Scientist: The target is a lipocalin-like domain-containing protein from Empedobacter: MVLGSFVVTNAQTESETLNWLQENKPTLDHVNCQAYNLYGDYFEITDDYVKLYNDEKQYCKIYWKDVTKVTTEDNFFYLISNKKVDDKNVQLKMLITNTPARESFVNALRHMVDLKTTIAKSKLF

The starting binder is a nanobody, numbered sequentially: QVQLVESGGGLVQPGGSLRLSCAASGIIYRIESVGWYRQAPGKQRELVARSTDDGSTNYADSVKGRFTISRDNDKSTVYLQMNSLKPEDTAVYYCNIQYVVADGDILLSSWGQGTQVTVSS

This is the structural model for those sequences.
Amino acid sequence: MVLGSFVVTNAQTESETLNWLQENKPTLDHVNCQAYNLYGDYFEITDDYVKLYNDEKQYCKIYWKDVTKVTTEDNFFYLISNKKVDDKNVQLKMLITNTPARESFVNALRHMVDLKTTIAKSKLF
Amino acid sequence: QVQLVESGGGLVQPGGSLRLSCAASGIIYRIESVGWYRQAPGKQRELVARSTDDGSTNYADSVKGRFTISRDNDKSTVYLQMNSLKPEDTAVYYCNIQYVVADGDILLSSWGQGTQVTVSS
Repeated sequence: MVLGSFVVTNAQTESETLNWLQENKPTLDHVNCQAYNLYGDYFEITDDYVKLYNDEKQYCKIYWKDVTKVTTEDNFFYLISNKKVDDKNVQLKMLITNTPARESFVNALRHMVDLKTTIAKSKLF
Repeated sequence: QVQLVESGGGLVQPGGSLRLSCAASGIIYRIESVGWYRQAPGKQRELVARSTDDGSTNYADSVKGRFTISRDNDKSTVYLQMNSLKPEDTAVYYCNIQYVVADGDILLSSWGQGTQVTVSS
């Protein structure tokens, strides 16, 4: 069963995008934080950040305002932060094997980043 | 990743003292907490001492008054001073550090490989 698609329009609000991402988290087959090979048991998506964490009190947070790009490679896609550790960008590597679900999830991530970037720019003026 | 190396273990007579060291290598931006644990043969690993960044300390009841946890931030090293040692203190001692990187956005936990402490006459 294919989970709901995400249609990117200028009318999509931050709340609608966040709700869609939270409802569609189960389509993720895998998530890890690449700077440290942190494999988390839990994936949290909020209006400020995404957070991967485990029962060993380890976590990897990426704030939306710090995201520089969302890229894809085969069935994987990456949420890439401007933060660096050991000269490597912090990023989440995510896997969705179902192509329509992956494309929708990537679109929603990109829209969330765009919304957070647009809000930050408007506060500067 | 941060690597931890414990040292200072060994064989000591009852009533003696040892000072364990745990040296962190790698880039550490901030340590959230440090701790010493021990595991005797056939037993589960137990907390011995833990110190958090706010200055709080917690000791197992069996070591209170005898053991002192401390650290040297300049050397990225954690210590456990063990006085009045008893045969019951015989165990492999492990250090644990919880530390942040990337301006606090990443919290990691690292364990040392352990150092043997043996208390016998």

Where do they meet?

Colleague: Mainly along the target's K57 to Y63 strand. In the binder's CDR3, D105 and L107 pair backbone to backbone with target K61 and Y59. Binder I106 nestles against target Y36, C60 and V90, while D103 and D105 form salt bridges with target K83. All structures and outcomes here are computed, not measured.

Scientist: Would the binder substitution I106->R bind better or worse?

Colleague: Far worse, by prediction, with no reliable pose. The patch formed by target Y36, C60 and V90 is largely nonpolar and probably cannot accommodate a long, charged side chain.

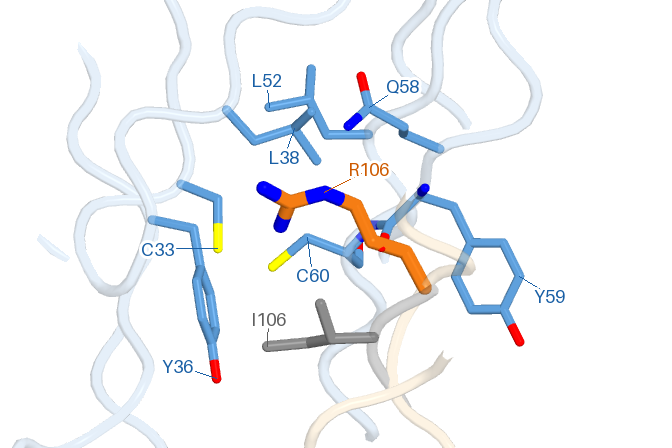
I106->R overlaid on the earlier pose near target Y36 and C60, with the old side chain gray, the new orange and target residues blue. Dashes in these pictures mark polar contacts in a single prediction; the discussion ignores those that don't recur across predictions.

Scientist: How does Q98->V compare?

Colleague: It is predicted to bind more weakly. Glutamine grazes target K57, whereas valine, perhaps too short, makes no steady contact. Binder D103 also loses its salt bridge to target K83.

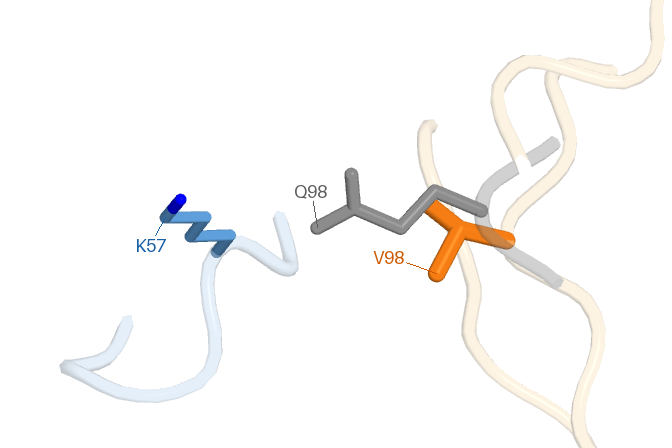
Q98->V beside target K57.

Scientist: With D105->E/S109->R, would binding suffer?

Colleague: Yes, badly, in the prediction, and no dependable pose emerges. Longer side chains may disturb D105's fit at target K61, Y63 and K83, or S109's against Q58.

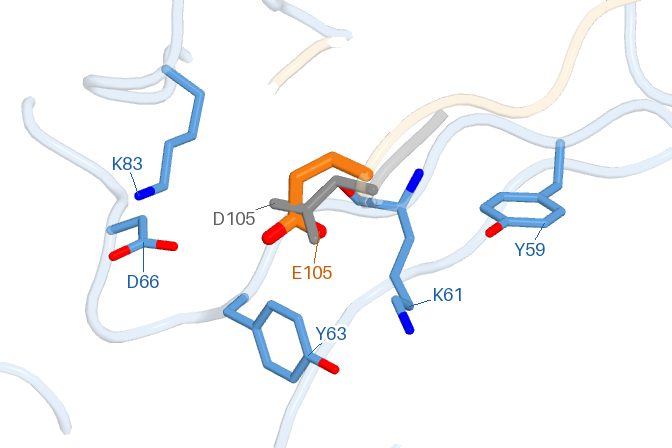
D105->E near target K61, Y63 and K83.

Scientist: Does A102->I improve binding?

Colleague: No, it is predicted to be roughly neutral. Isoleucine packs against target K83 and V85, which alanine only brushes. But binder Q1, D103 and G104 lose contacts with target Y36, K83 and Y59 respectively, perhaps cancelling the gain. We keep alanine.

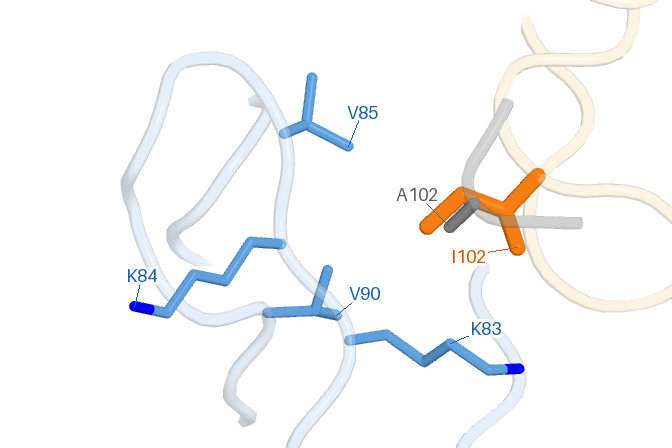
A102->I near target K83 and V85.

Scientist: What does Q98->K/L107->H do to complex formation?

Colleague: It is predicted to be strongly disfavoured, leaving the pose uncertain. Lysine might repel target K57, or histidine might upset leucine's fit against Y59.

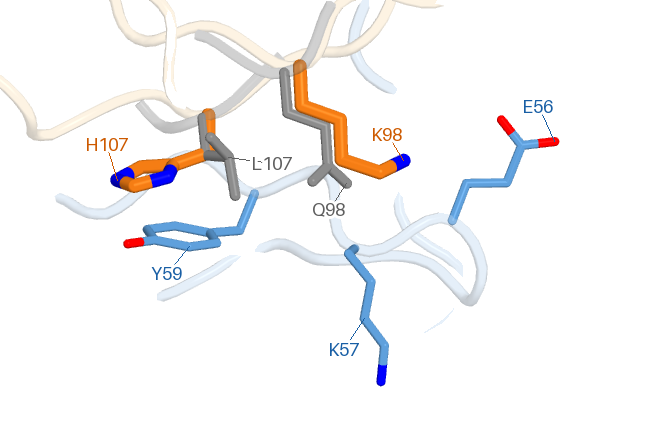
Q98->K/L107->H near target K57 and Y59.

Scientist: Is Q98->W/D105->I/L107->F/L108->P better or worse?

Colleague: Much worse, as modelled, without a credible pose. Isoleucine gives up the salt bridge to target K83, and proline could distort the backbone near Y36, but no single substitution can be blamed.

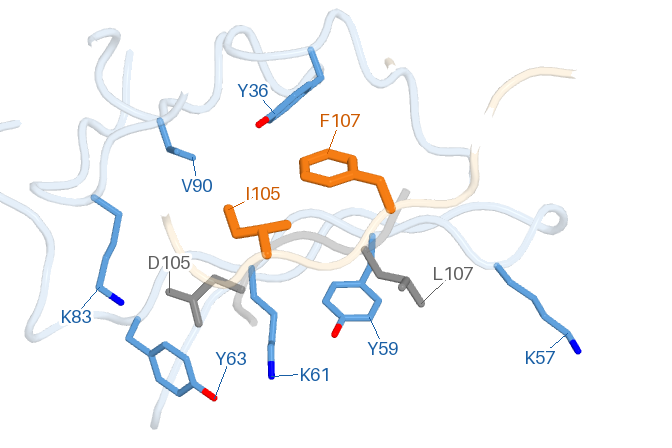
D105->I and L107->F overlaid on the earlier pose near target Y59, K61 and K83.

Scientist: How does V100->Y bind by comparison?

Colleague: More tightly, the prediction says, so it becomes the current lead. Valine hardly reaches target Y59, while tyrosine rests against it. The broader aromatic surface plausibly explains the gain.

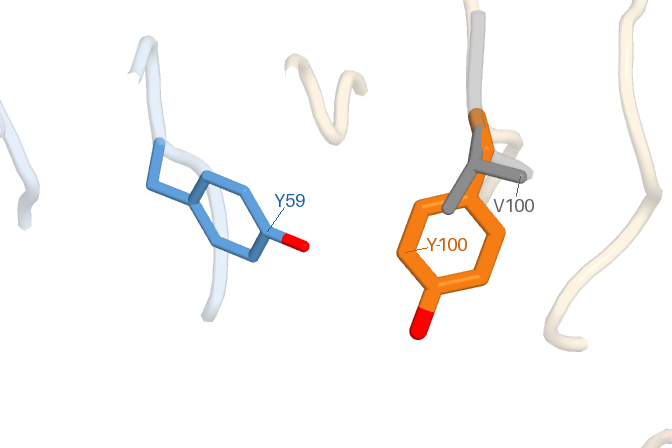
V100->Y beside target Y59.

Scientist: Would Y100->S/V101->T/D103->K/L107->Q hurt binding?

Colleague: Yes, predicted binding falls sharply, and no trustworthy pose remains. Polar groups replace side chains that pack against target Y36 and Y59, and lysine brings a like charge toward K83. Any of these could contribute.

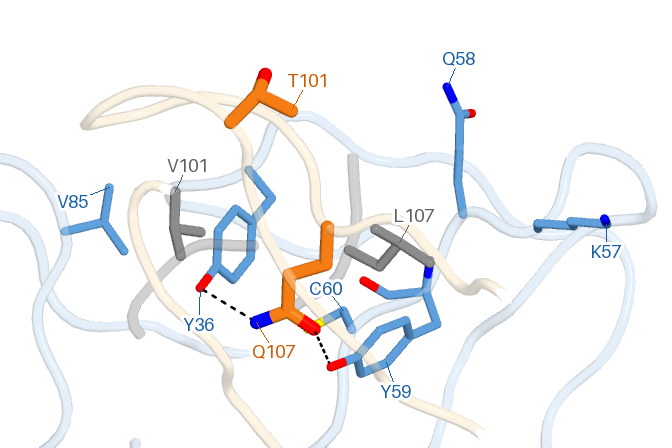
V101->T and L107->Q near target Y36 and Y59.

Scientist: Does D105->Y/L108->Y help?

Colleague: No, it makes predicted binding far worse, with no settled pose. The acid that pairs with target K83 is gone, and a bulkier ring may fit poorly where leucine meets Y36.

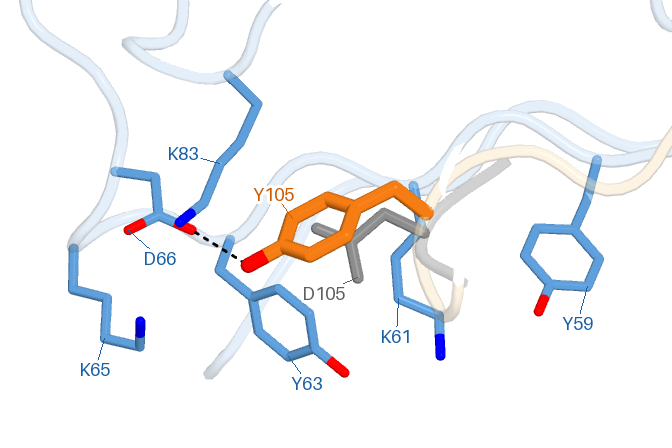
D105->Y near target Y63, D66 and K83.

Scientist: How does Y100->L/D103->A/I106->P/S109->P affect complex formation?

Colleague: The complex is predicted to be heavily disfavoured, its pose unresolved. Prolines restrict the backbone and lack an amide hydrogen, so they may disrupt the stretch lying along target Q58 to K61.

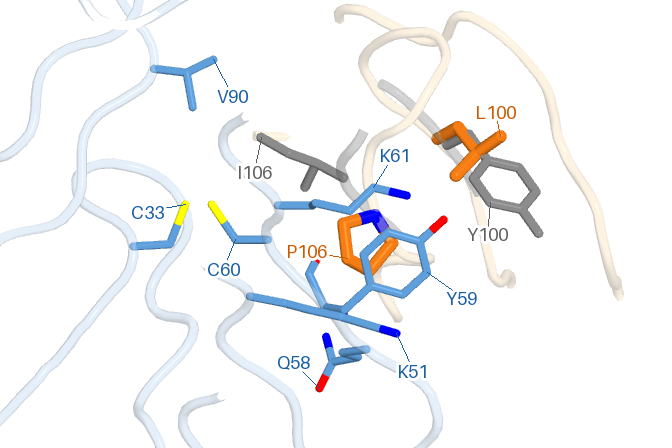
Y100->L and I106->P overlaid on the earlier pose near target Y59, C60 and V90.

Scientist: Would D103->Y/I106->L bind better or worse?

Colleague: Far worse, by prediction, and no convincing pose appears. Binder D103 only skims target K83 in the current lead, so lost contact there explains little. Tyrosine's bulk could matter, as could leucine's different branching against target Y36, C60 and V90.

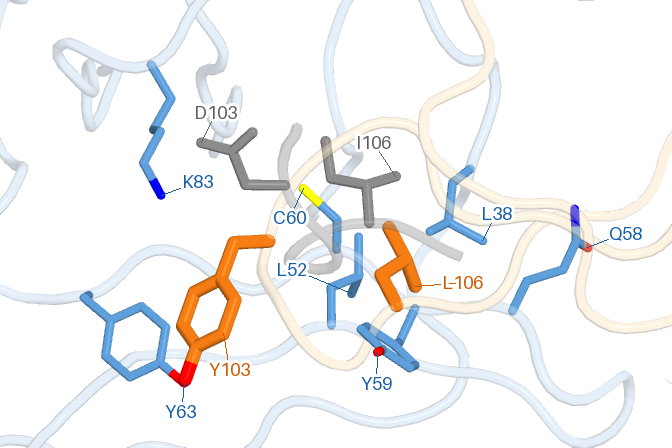
D103->Y/I106->L overlaid on the earlier pose near target C60 and K83.

Scientist: How does E32->D/L107->K compare?

Colleague: It is predicted to bind more tightly and becomes the current lead. Lysine keeps both the backbone hydrogen bond and the packing with target Y59, but drops leucine's contact with K57. Binder position 32 makes no steady contact either way, so the contacts don't explain the gain.

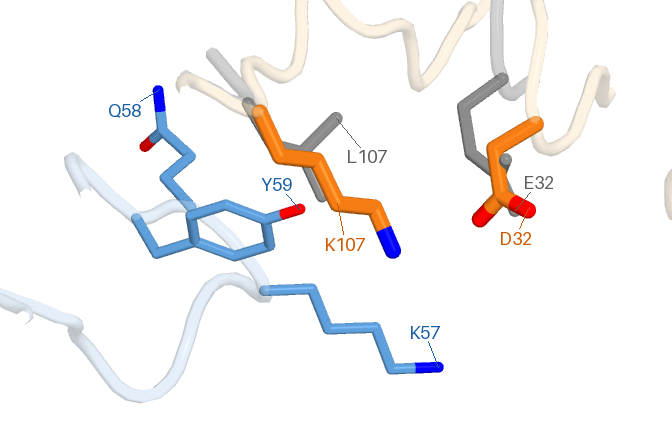
E32->D/L107->K with target K57, Q58 and Y59.

Scientist: Would binding suffer with Y29->S/Q98->W?

Colleague: No, predicted binding improves, and both carry forward. Where glutamine grazes target K57, tryptophan spreads across E56, K57 and Q58. Its large ring is a plausible cause, although binder position 29, which stays off the interface, could contribute indirectly.

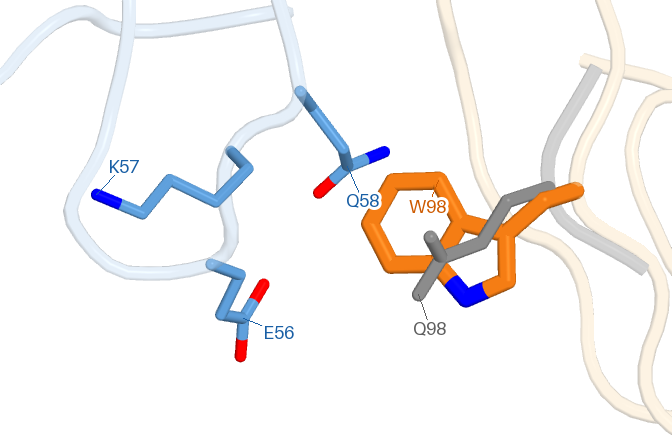
Q98->W beside target E56, K57 and Q58.

Scientist: Does D105->Y/K107->V improve binding?

Colleague: No, predicted binding is much worse. Both residues keep their backbone bonds, tyrosine hydrogen-bonds to target D66, and packing spreads to target C33, L38 and I62. However, D105's salt bridge to K83 disappears, as do the contacts of binder V101, G104 and S109 with target V85, Y59 and Q58. The new packing apparently cannot compensate.

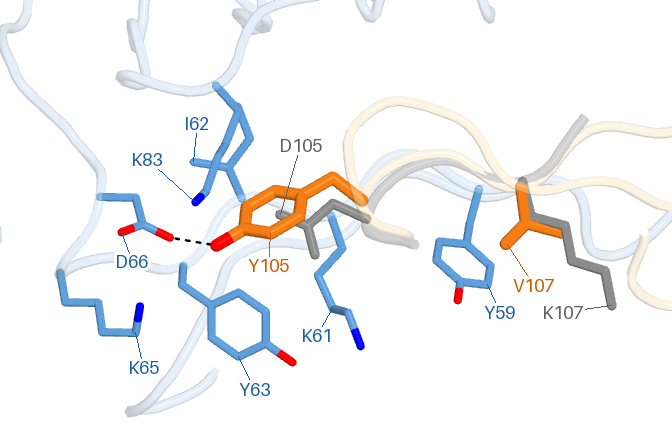
D105->Y/K107->V near target Y59, D66 and K83.

Scientist: What is the outlook for the complex with Y100->F/S109->I?

Colleague: Its formation is predicted to be disfavoured. Both rings at binder position 100 only brush target Y59 here, and isoleucine meets Q58 as serine does. The contacts offer no explanation, though each substitution removes a hydroxyl.

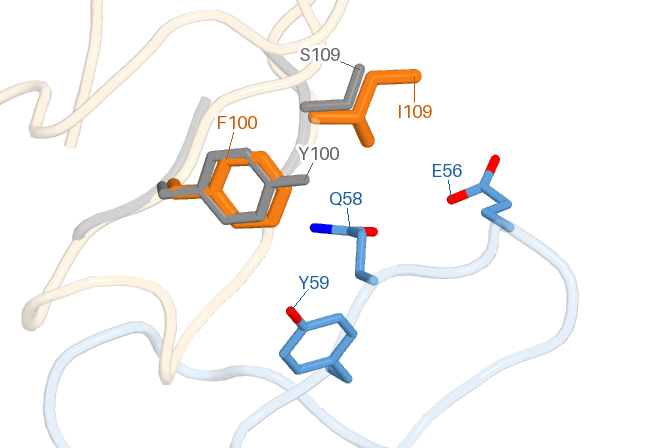
Y100->F/S109->I near target Q58 and Y59.

Scientist: Is S109->G better or worse?

Colleague: Much worse, as computed. Serine sits against target Q58, while glycine scarcely reaches it. Lost packing and a floppier backbone may both count.

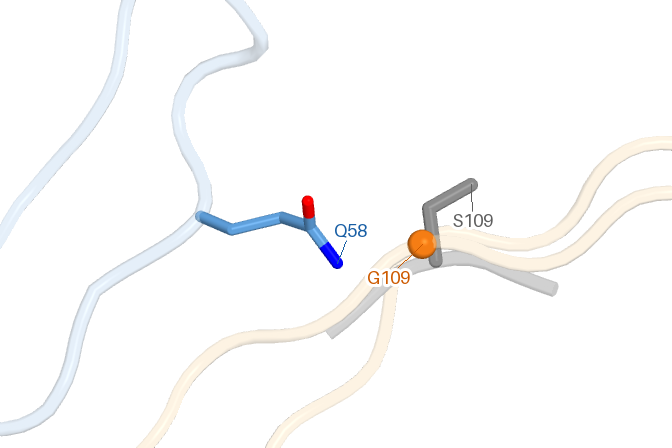
S109->G beside target Q58.

Scientist: How does Y100->G/K107->L bind?

Colleague: Far more weakly, by prediction, with no reliable pose. Earlier leads tolerate leucine at 107, so suspicion falls on glycine, which removes the ring near target Y59 and may loosen the loop.

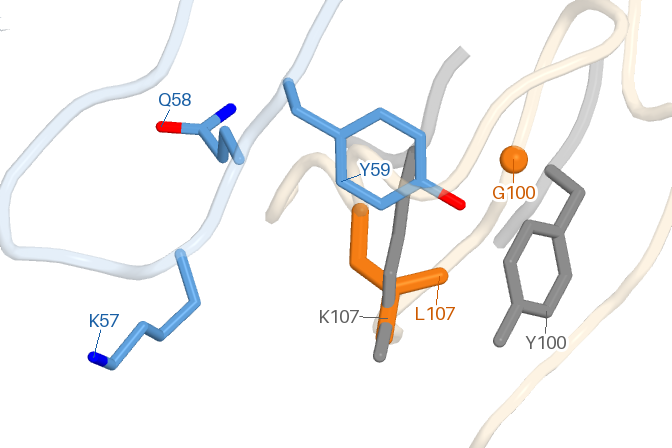
Y100->G/K107->L overlaid on the earlier pose near target K57 and Y59.

Scientist: Would I31->L/Y99->F/G104->Y/S109->N hurt binding?

Colleague: No, it is predicted to improve, making this the current lead. Asparagine still packs against target Q58 and adds a hydrogen bond involving the backbone. Tyrosine at 104 retains glycine's backbone bond to target Y59, and binder D103 regains its salt bridge with K83. Binder positions 31 and 99 make no steady contact. The credit belongs to the set.

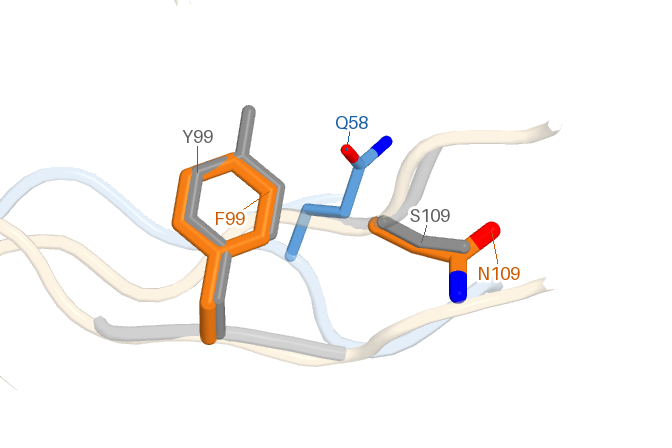
Y99->F and S109->N with target Q58.

Scientist: Which design is best overall?

Colleague: That one, with a confidently modelled interface and predicted binding far better than the start's: QVQLVESGGGLVQPGGSLRLSCAASGIISRLDSVGWYRQAPGKQRELVARSTDDGSTNYADSVKGRFTISRDNDKSTVYLQMNSLKPEDTAVYYCNIWFYVADYDIKLNSWGQGTQVTVSS

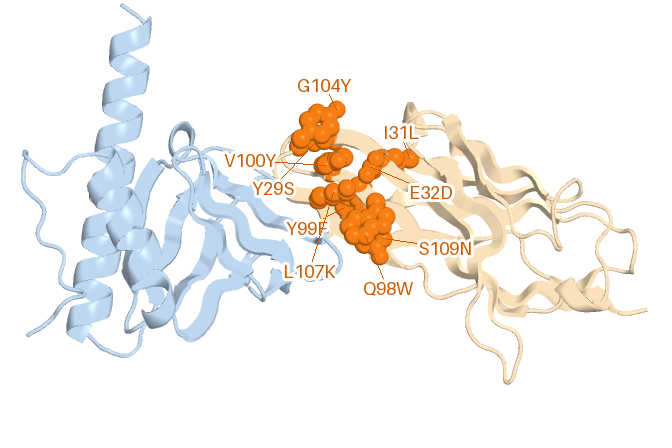
The final complex, target pale blue and binder pale orange, with side chains that differ from the start as orange spheres.

Scientist: So what does this target want from a binder?

Colleague: The predictions favor a CDR3 lying along the target strand, with backbone bonds from binder 105 to target K61 and from 107 to Y59. They favor isoleucine at 106 against target Y36, C60 and V90, with nonpolar V101 and L108 also covering Y36. Aspartates at 103 and 105 complement target K83, though neither is varied alone.

Around that core, they favor tyrosine at 100 near target Y59, tryptophan at 98 over K57 and Q58, and a small polar side chain, serine or asparagine, at 109. Position 107 accepts leucine or lysine.

The clearest things to avoid are arginine at 106, glycine at 109 and valine at 98. Variants that replace D105 or put proline in this stretch also fare badly in the predictions, though always alongside other substitutions. Extra packing seems to offer little when it costs existing polar contacts.